# Swapping side chains on a minibinder for an archaeal UPF0175 family protein

The target is a UPF0175 family protein from Archaea: MGKTITTRLPDEMVEEIKKIAEIEKLDKSSVVRRLLDKAIPSWKLEYALKLYQNKEISIGKAAELSSLSIWEFLDQLSLKKIPLNYDLEDLKLDLEKVKEL

The starting minibinder is: SFIMEIIREAATVISEVLEKVEDEEAQYQIKQLFFKMKRAVEEPEEEAKRKLRMLLEQFRELVKDQGLDTSKVEDIIEKLDAN

Structure prediction before any mutation:
Amino acid sequence: MGKTITTRLPDEMVEEIKKIAEIEKLDKSSVVRRLLDKAIPSWKLEYALKLYQNKEISIGKAAELSSLSIWEFLDQLSLKKIPLNYDLEDLKLDLEKVKEL
Amino acid sequence: SFIMEIIREAATVISEVLEKVEDEEAQYQIKQLFFKMKRAVEEPEEEAKRKLRMLLEQFRELVKDQGLDTSKVEDIIEKLDAN
């Protein structure tokens, strides 16, 4: 069972919601739910990217926050041209550790 | 394990290539490739093999683009294909 959230929207936003409702043959409440279903994942990704880029969280936590696999999150970093928090010195140390295993 | 042997061999070749590459874009690509290889080995064996093979092919192309010998990378790929 759902819960109610109440908000006052700008007139122009309400008009756009009405247009979408007519096109989709849905009521306005269904349109809002559908738009939020798309928007919330996008917000989570942008939030995770922001925290990761600011070096506040690990890549594992960022993937978790965005509800993506680590591979999907790495793809997002590449797509948005956001560098890894993994410098050349980190790479060199990891290479030496792996060779000794 | 076979997967750990592959990544150790890859790390050795990557180290050798990294000593010869001064191009910053190539160094960035090598960072990305190895980071992904470390993640690939955390997968189940068949998925790890598939991802490692894909990443080694990308590394081979990088090595080739840098004008360096690709034979060591090709040897690793061949070992993956045989197992």

Every structure and outcome below is a computed prediction, plausible but unverified by measurement.

## The target's tail and Trp71

What does the binder swap R8Q do to predicted binding? Nothing. On the binder's first helix, Arg8 lies against the target's Val98, Lys99 and Leu101 and hydrogen bonds to the Leu101 backbone. Gln8 keeps that bond and adds one to the Val98 backbone, so a neutral donor seems able to stand in. The starting design stays.

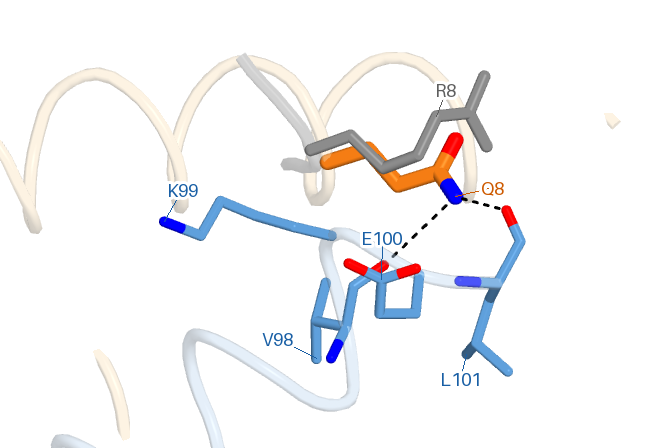
R8Q, with the old side chain in gray, the new one in orange, and the target's Val98, Lys99, Glu100 and Leu101 in blue. The close-ups each come from a single predicted structure, whose polar contacts are dashed; the text counts only contacts that most of the models share.

Does I7L+R39L retain less predicted affinity than the starting design? No, it holds far more. Binder Leu7 meets the target's Val98 as Ile7 did, and on helix 2, Leu39 takes over Arg39's place against the target's Ile70 and Trp71. Leucine plausibly suits that greasy patch better than a charged side chain, though neither swap is tested alone. Both carry forward.

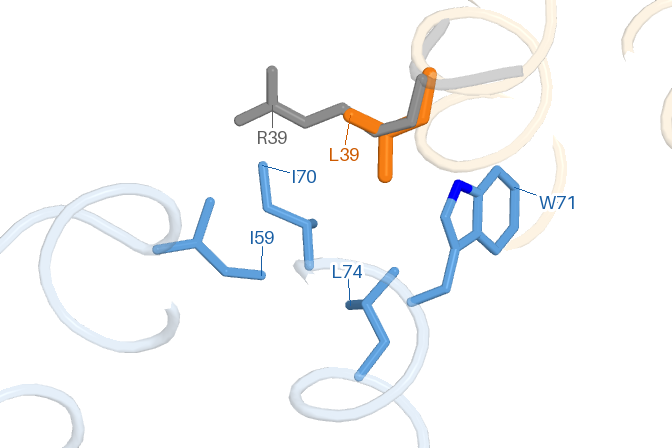
R39L beside the target's Ile59, Ile70, Trp71 and Leu74.

## Binder helices 2 and 3

How does Q32M+F34A affect recognition of the target? Predicted recognition suffers badly. Binder Met32 reaches the target's Leu74 and Ser78 as well as Gln32's partner, Leu84. But where binder Phe34 spans the target's Leu91, Asp94, Leu95 and Val98, Ala34 only grazes Leu91. The binder shifts, and its Arg8 loses the backbone bond. Removing the ring is the likelier cause, but the swaps cannot be separated, and both are dropped.

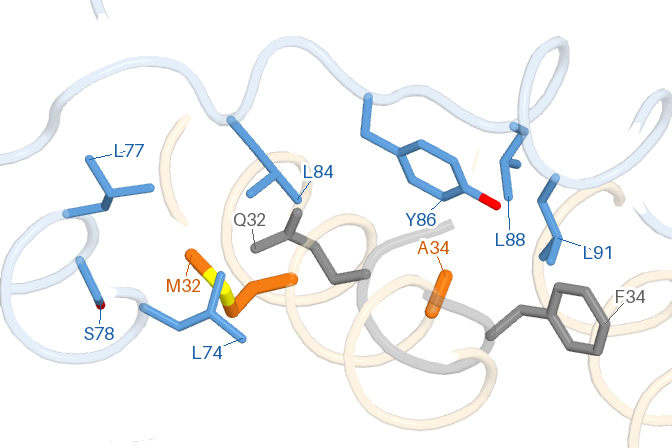
Q32M+F34A among target residues including Leu74, Ser78, Leu84 and Leu91.

Is binding impaired by Q27I? No, it is predicted to be preserved. Binder Gln27, on helix 2, rests on the target's Leu88, which Ile27 hardly reaches. That contact appears to matter little, and Gln27 stays.

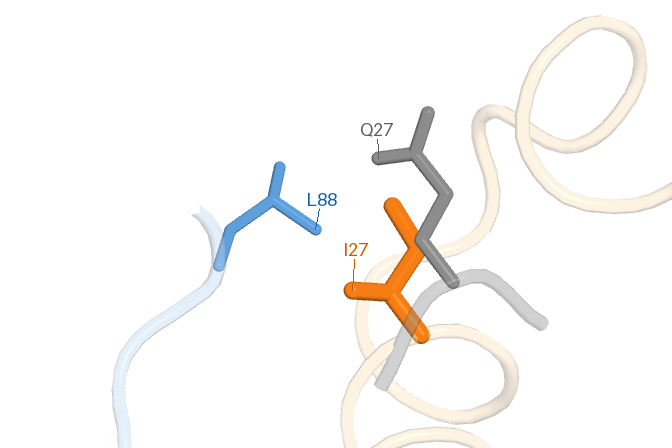
Q27I next to the target's Leu88.

What is the expected consequence of L52M for binding? Essentially none. Neither leucine nor methionine keeps up a contact with the target from this spot on binder helix 3, and the swap is not kept.

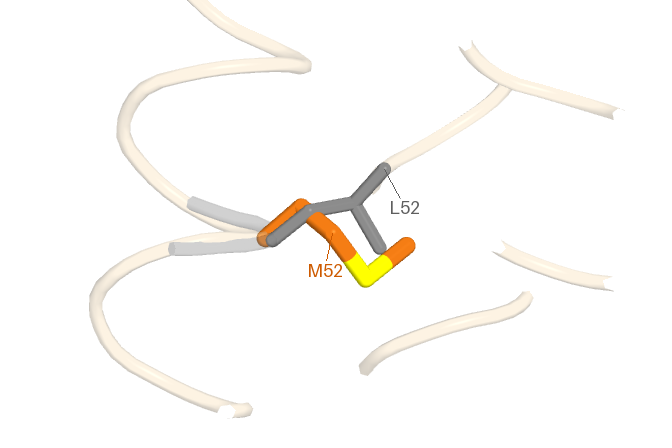
L52M, with no target residue near enough to draw.

Does K31W+K51N have less predicted affinity than the best design so far? Yes, far less. Binder Lys31 lies along the target's loop at Tyr86 and Asp87, hydrogen bonding to the Tyr86 backbone. Trp31 leans on the target's Leu88 and Leu91 instead, and binder Gln27 and Leu18 lose touch with them. Binder Asn51 still meets the target's Trp71, as Lys51 does. The bulky ring may crowd its neighbours, but either swap could be responsible.

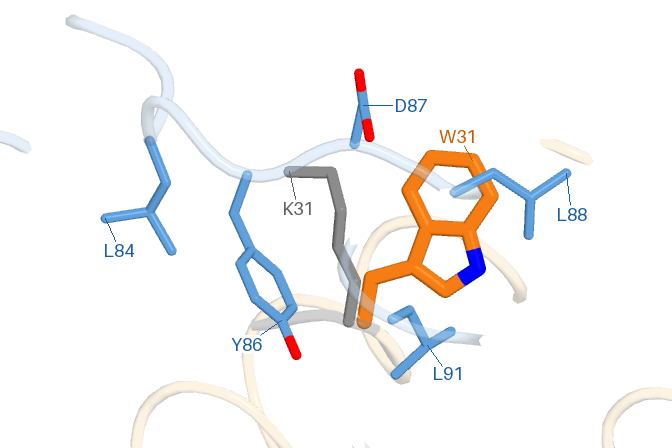
K31W with the target's Leu84, Tyr86, Asp87, Leu88 and Leu91.

## The patches at the target's Val98 and Trp71

What happens to recognition with A11E+Y28F? It is predicted to suffer severely. No reliable bound arrangement emerges, so there are no new contacts to read. Beforehand, binder Ala11 sits against the target's Val98, while binder Tyr28 just brushes the target's Pro83. Pushing a larger, charged side chain against valine could be costly, although the swap at position 28 cannot be cleared.

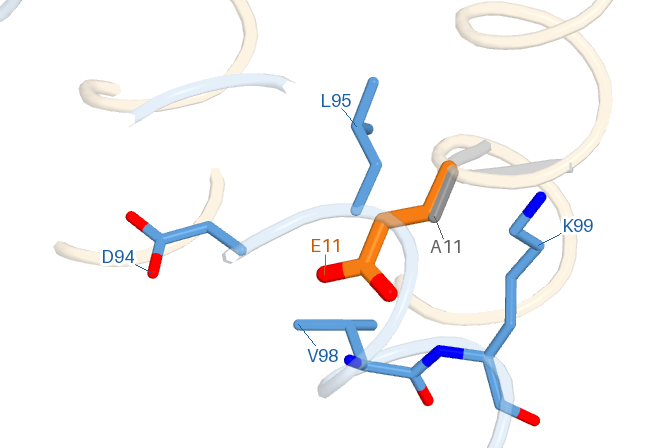
A11E laid onto the earlier design's pose, near the target's Asp94, Leu95, Val98 and Lys99.

Does A40E impair binding? Yes, heavily, by prediction. Binder Glu40 touches the target's Trp71, as Ala40 does. Elsewhere the changes are mixed: binder Lys36 gains a salt bridge to the target's Asp75, for instance, while binder Gln32 leaves the target's Leu84. The contacts do not explain the drop, but burying a carboxylate against tryptophan might.

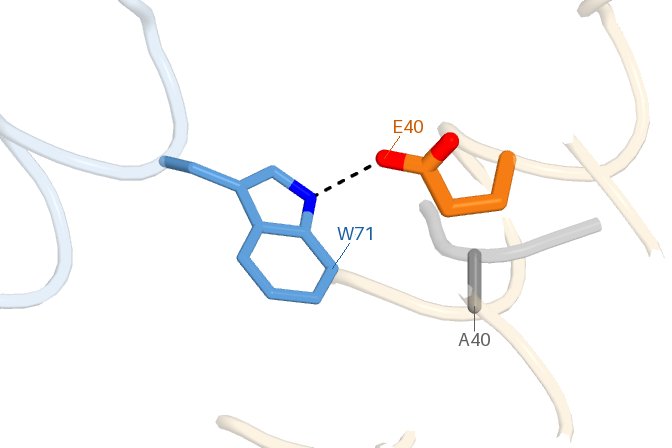
A40E against the target's Trp71.

In brief, what does R8F mean for predicted binding? A steep decline. Binder Phe8 lies on the target's Val98 and Lys99, but its ring cannot donate Arg8's hydrogen bond to the target's Leu101 backbone. Since glutamine keeps that bond and holds level, its loss is a reasonable explanation.

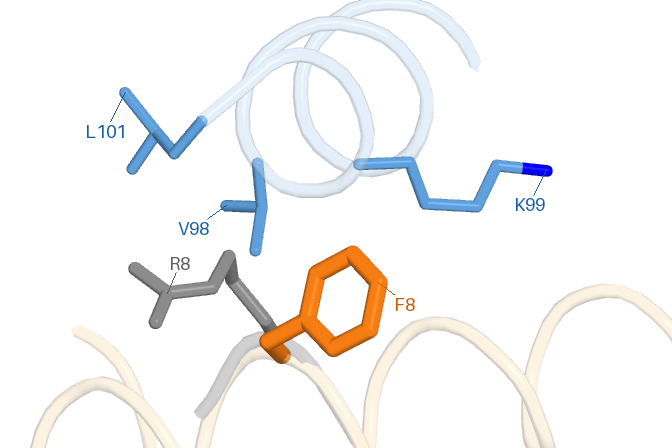
R8F beside the target's Val98, Lys99 and Leu101.

## Around the target's loop and Leu91

Does K31E give up any affinity? No, predicted affinity is about the same. Binder Glu31 trades lysine's hydrogen bond to the target's Tyr86 backbone for one to the Leu88 backbone, and touches the target's Asp87, Leu88 and Leu91. Either charge seems acceptable if the side chain can engage the backbone here. Lys31 stays.

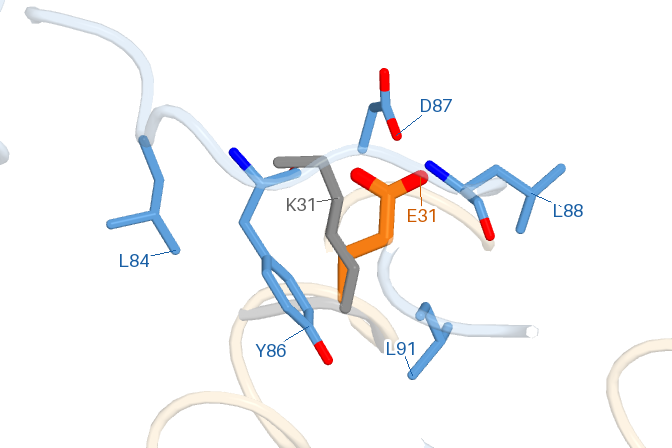
K31E with the target's Leu84, Tyr86, Asp87, Leu88 and Leu91.

How well does the binder recognise the target after Q32I? Predicted recognition improves. Binder Ile32 keeps Gln32's contact with the target's Leu84 and adds Leu74, and a nonpolar side chain probably fits better between leucines. Binder Tyr28 also gains hydrogen bonds to the backbone of the target's Leu77 and Ser78, though binder Phe35 loses touch with Leu84. Q32I joins I7L+R39L in the best design so far.

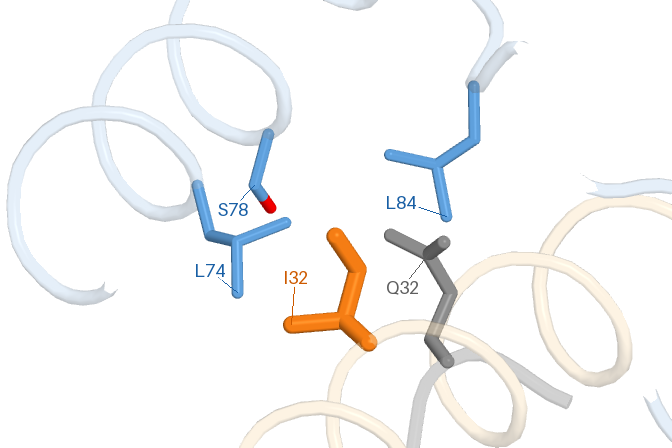
Q32I among the target's Leu74, Ser78 and Leu84.

Is binding weakened by L18Y? Yes, it is predicted to be weaker. On binder helix 1, Tyr18 keeps Leu18's contact with the target's Leu91 and adds Leu88, while binder Glu19 gains a salt bridge to the target's Lys92. These gains do not explain the result. Perhaps the larger, more polar ring fits less comfortably among leucines.

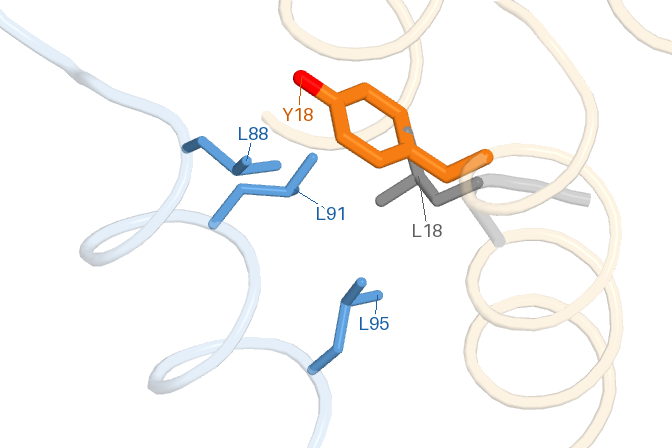
L18Y facing the target's Leu88, Leu91 and Leu95.

What is the predicted effect of I30R on binding? A large decline. Binder Ile30 only skims the target's Leu91, and Arg30 makes no lasting contact. Yet binder Leu18, Gln29 and Lys31 lose their respective contacts with the target's Leu91, Ser78 and Leu88. Isoleucine may help hold the binder's own helices in place, a job poorly suited to a charged residue.

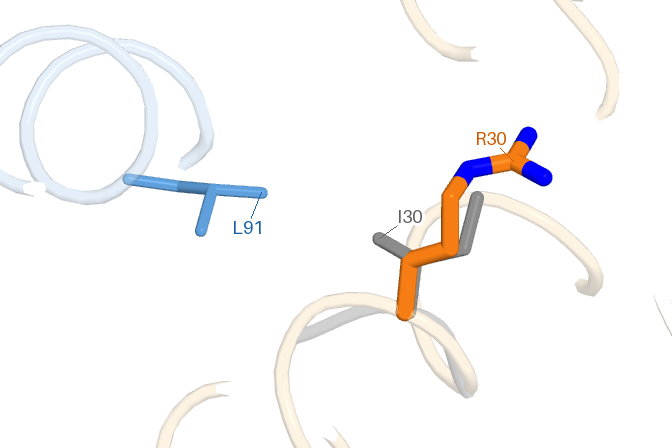
I30R near the target's Leu91.

## The binder's outer helices and the target's tail

Does E61Q+I76V retain less affinity than the best design so far? No, it is expected to retain about the same. These positions, on binder helices 3 and 4, have no sustained contact with the target before or after. Neither conservative swap is carried forward.

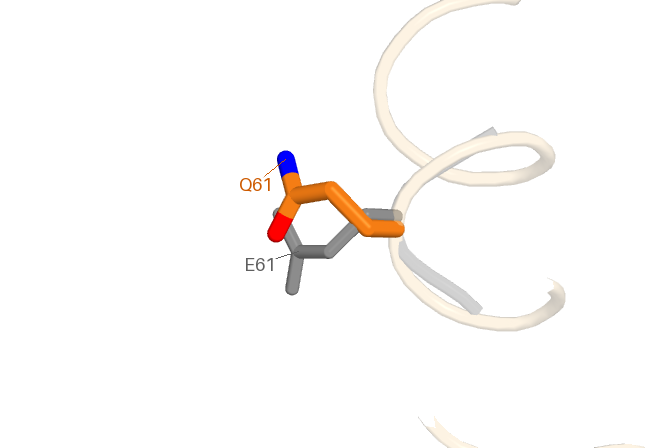
E61Q, with no target residue close enough to show.

How does R8L bear on recognition? Modelled recognition suffers. Binder Leu8 still touches the target's Val98 and Lys99, but gives up Arg8's contact and hydrogen bond with the target's Leu101. As with phenylalanine, nonpolar contact alone appears not to replace a donor.

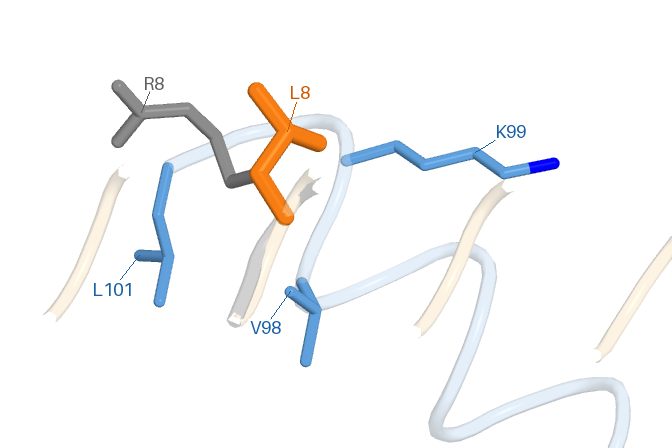
R8L beside the target's Val98, Lys99 and Leu101.

## Beside the target's Leu74

Is binding impaired by K36R? Yes, the prediction is for weaker binding. Binder Arg36 matches Lys36, lying on the target's Trp71 and Leu74 and forming a salt bridge with Asp75. Farther along helix 2, however, binder Tyr28 loses its hydrogen bonds to the target's Leu77 and Ser78. The bulkier arginine may nudge the helix enough to break them.

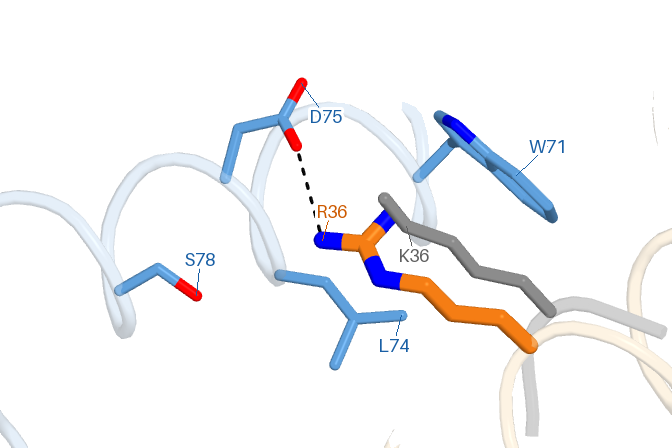
K36R with the target's Trp71, Leu74, Asp75 and Ser78.

What does F35L bring to predicted binding? Improvement. Binder Leu35 meets the target's Leu74 and Tyr86 just as Phe35 does, while binder Tyr28 and Lys31 now reach the target's Leu84. Some contacts lapse, including binder Lys36 on the target's Leu74. The smaller side chain may let helix 2 settle closer to the target's loop, and the swap is kept.

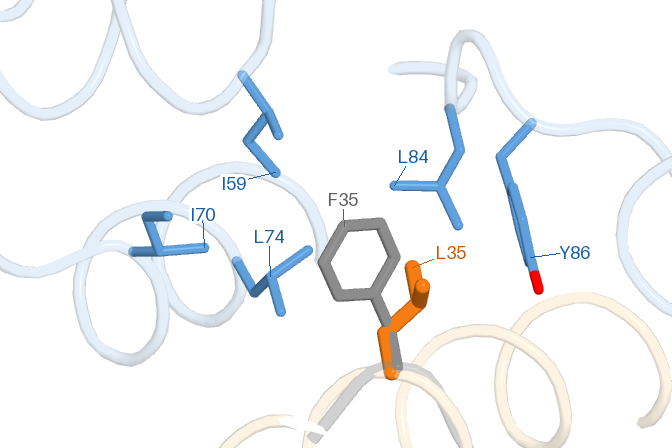
F35L among the target's Ile59, Ile70, Leu74, Leu84 and Tyr86.

## The whole interface

The best design overall carries I7L+Q32I+F35L+R39L and is predicted to bind far better than the start: SFIMEILREAATVISEVLEKVEDEEAQYQIKILFLKMKLAVEEPEEEAKRKLRMLLEQFRELVKDQGLDTSKVEDIIEKLDAN

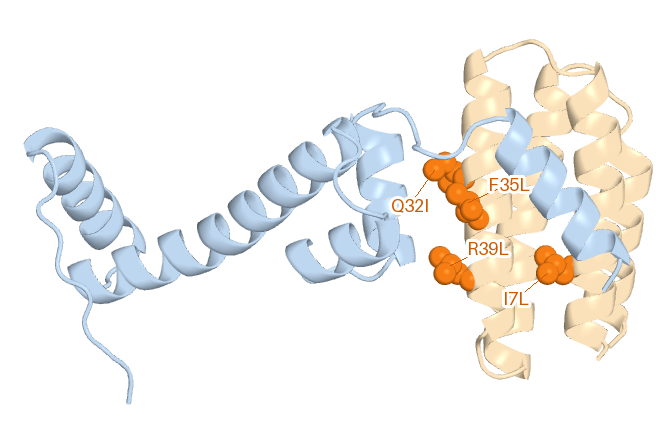
The whole complex, with the target in pale blue, the binder in pale orange and the side chains changed from the start as orange spheres.

The predictions favor medium-sized nonpolar side chains along binder helix 2, where Ile32, Leu35 and Leu39 cover the target's Ile70, Trp71, Leu74, Leu84 and Tyr86. A second nonpolar group, binder Leu7, Ala11, Ile14, Leu18 and Phe34, covers the target's Leu91, Leu95 and Val98. The evidence for positions 7, 11, 34 and 39 comes from paired swaps, and position 14 is untested.

Around these patches, the predictions favor hydrogen bonds to the target's backbone, from arginine or glutamine at binder position 8, tyrosine at 28, and lysine or glutamate at 31. Binder Lys36 and Lys38 add salt bridges to the target's Asp75 and Asp94.

They disfavor a nonpolar side chain at binder position 8, tyrosine at 18, arginine at 30 or 36, and glutamate at 40. Less certainly, they also warn against glutamate at 11, tryptophan at 31 and alanine at 34.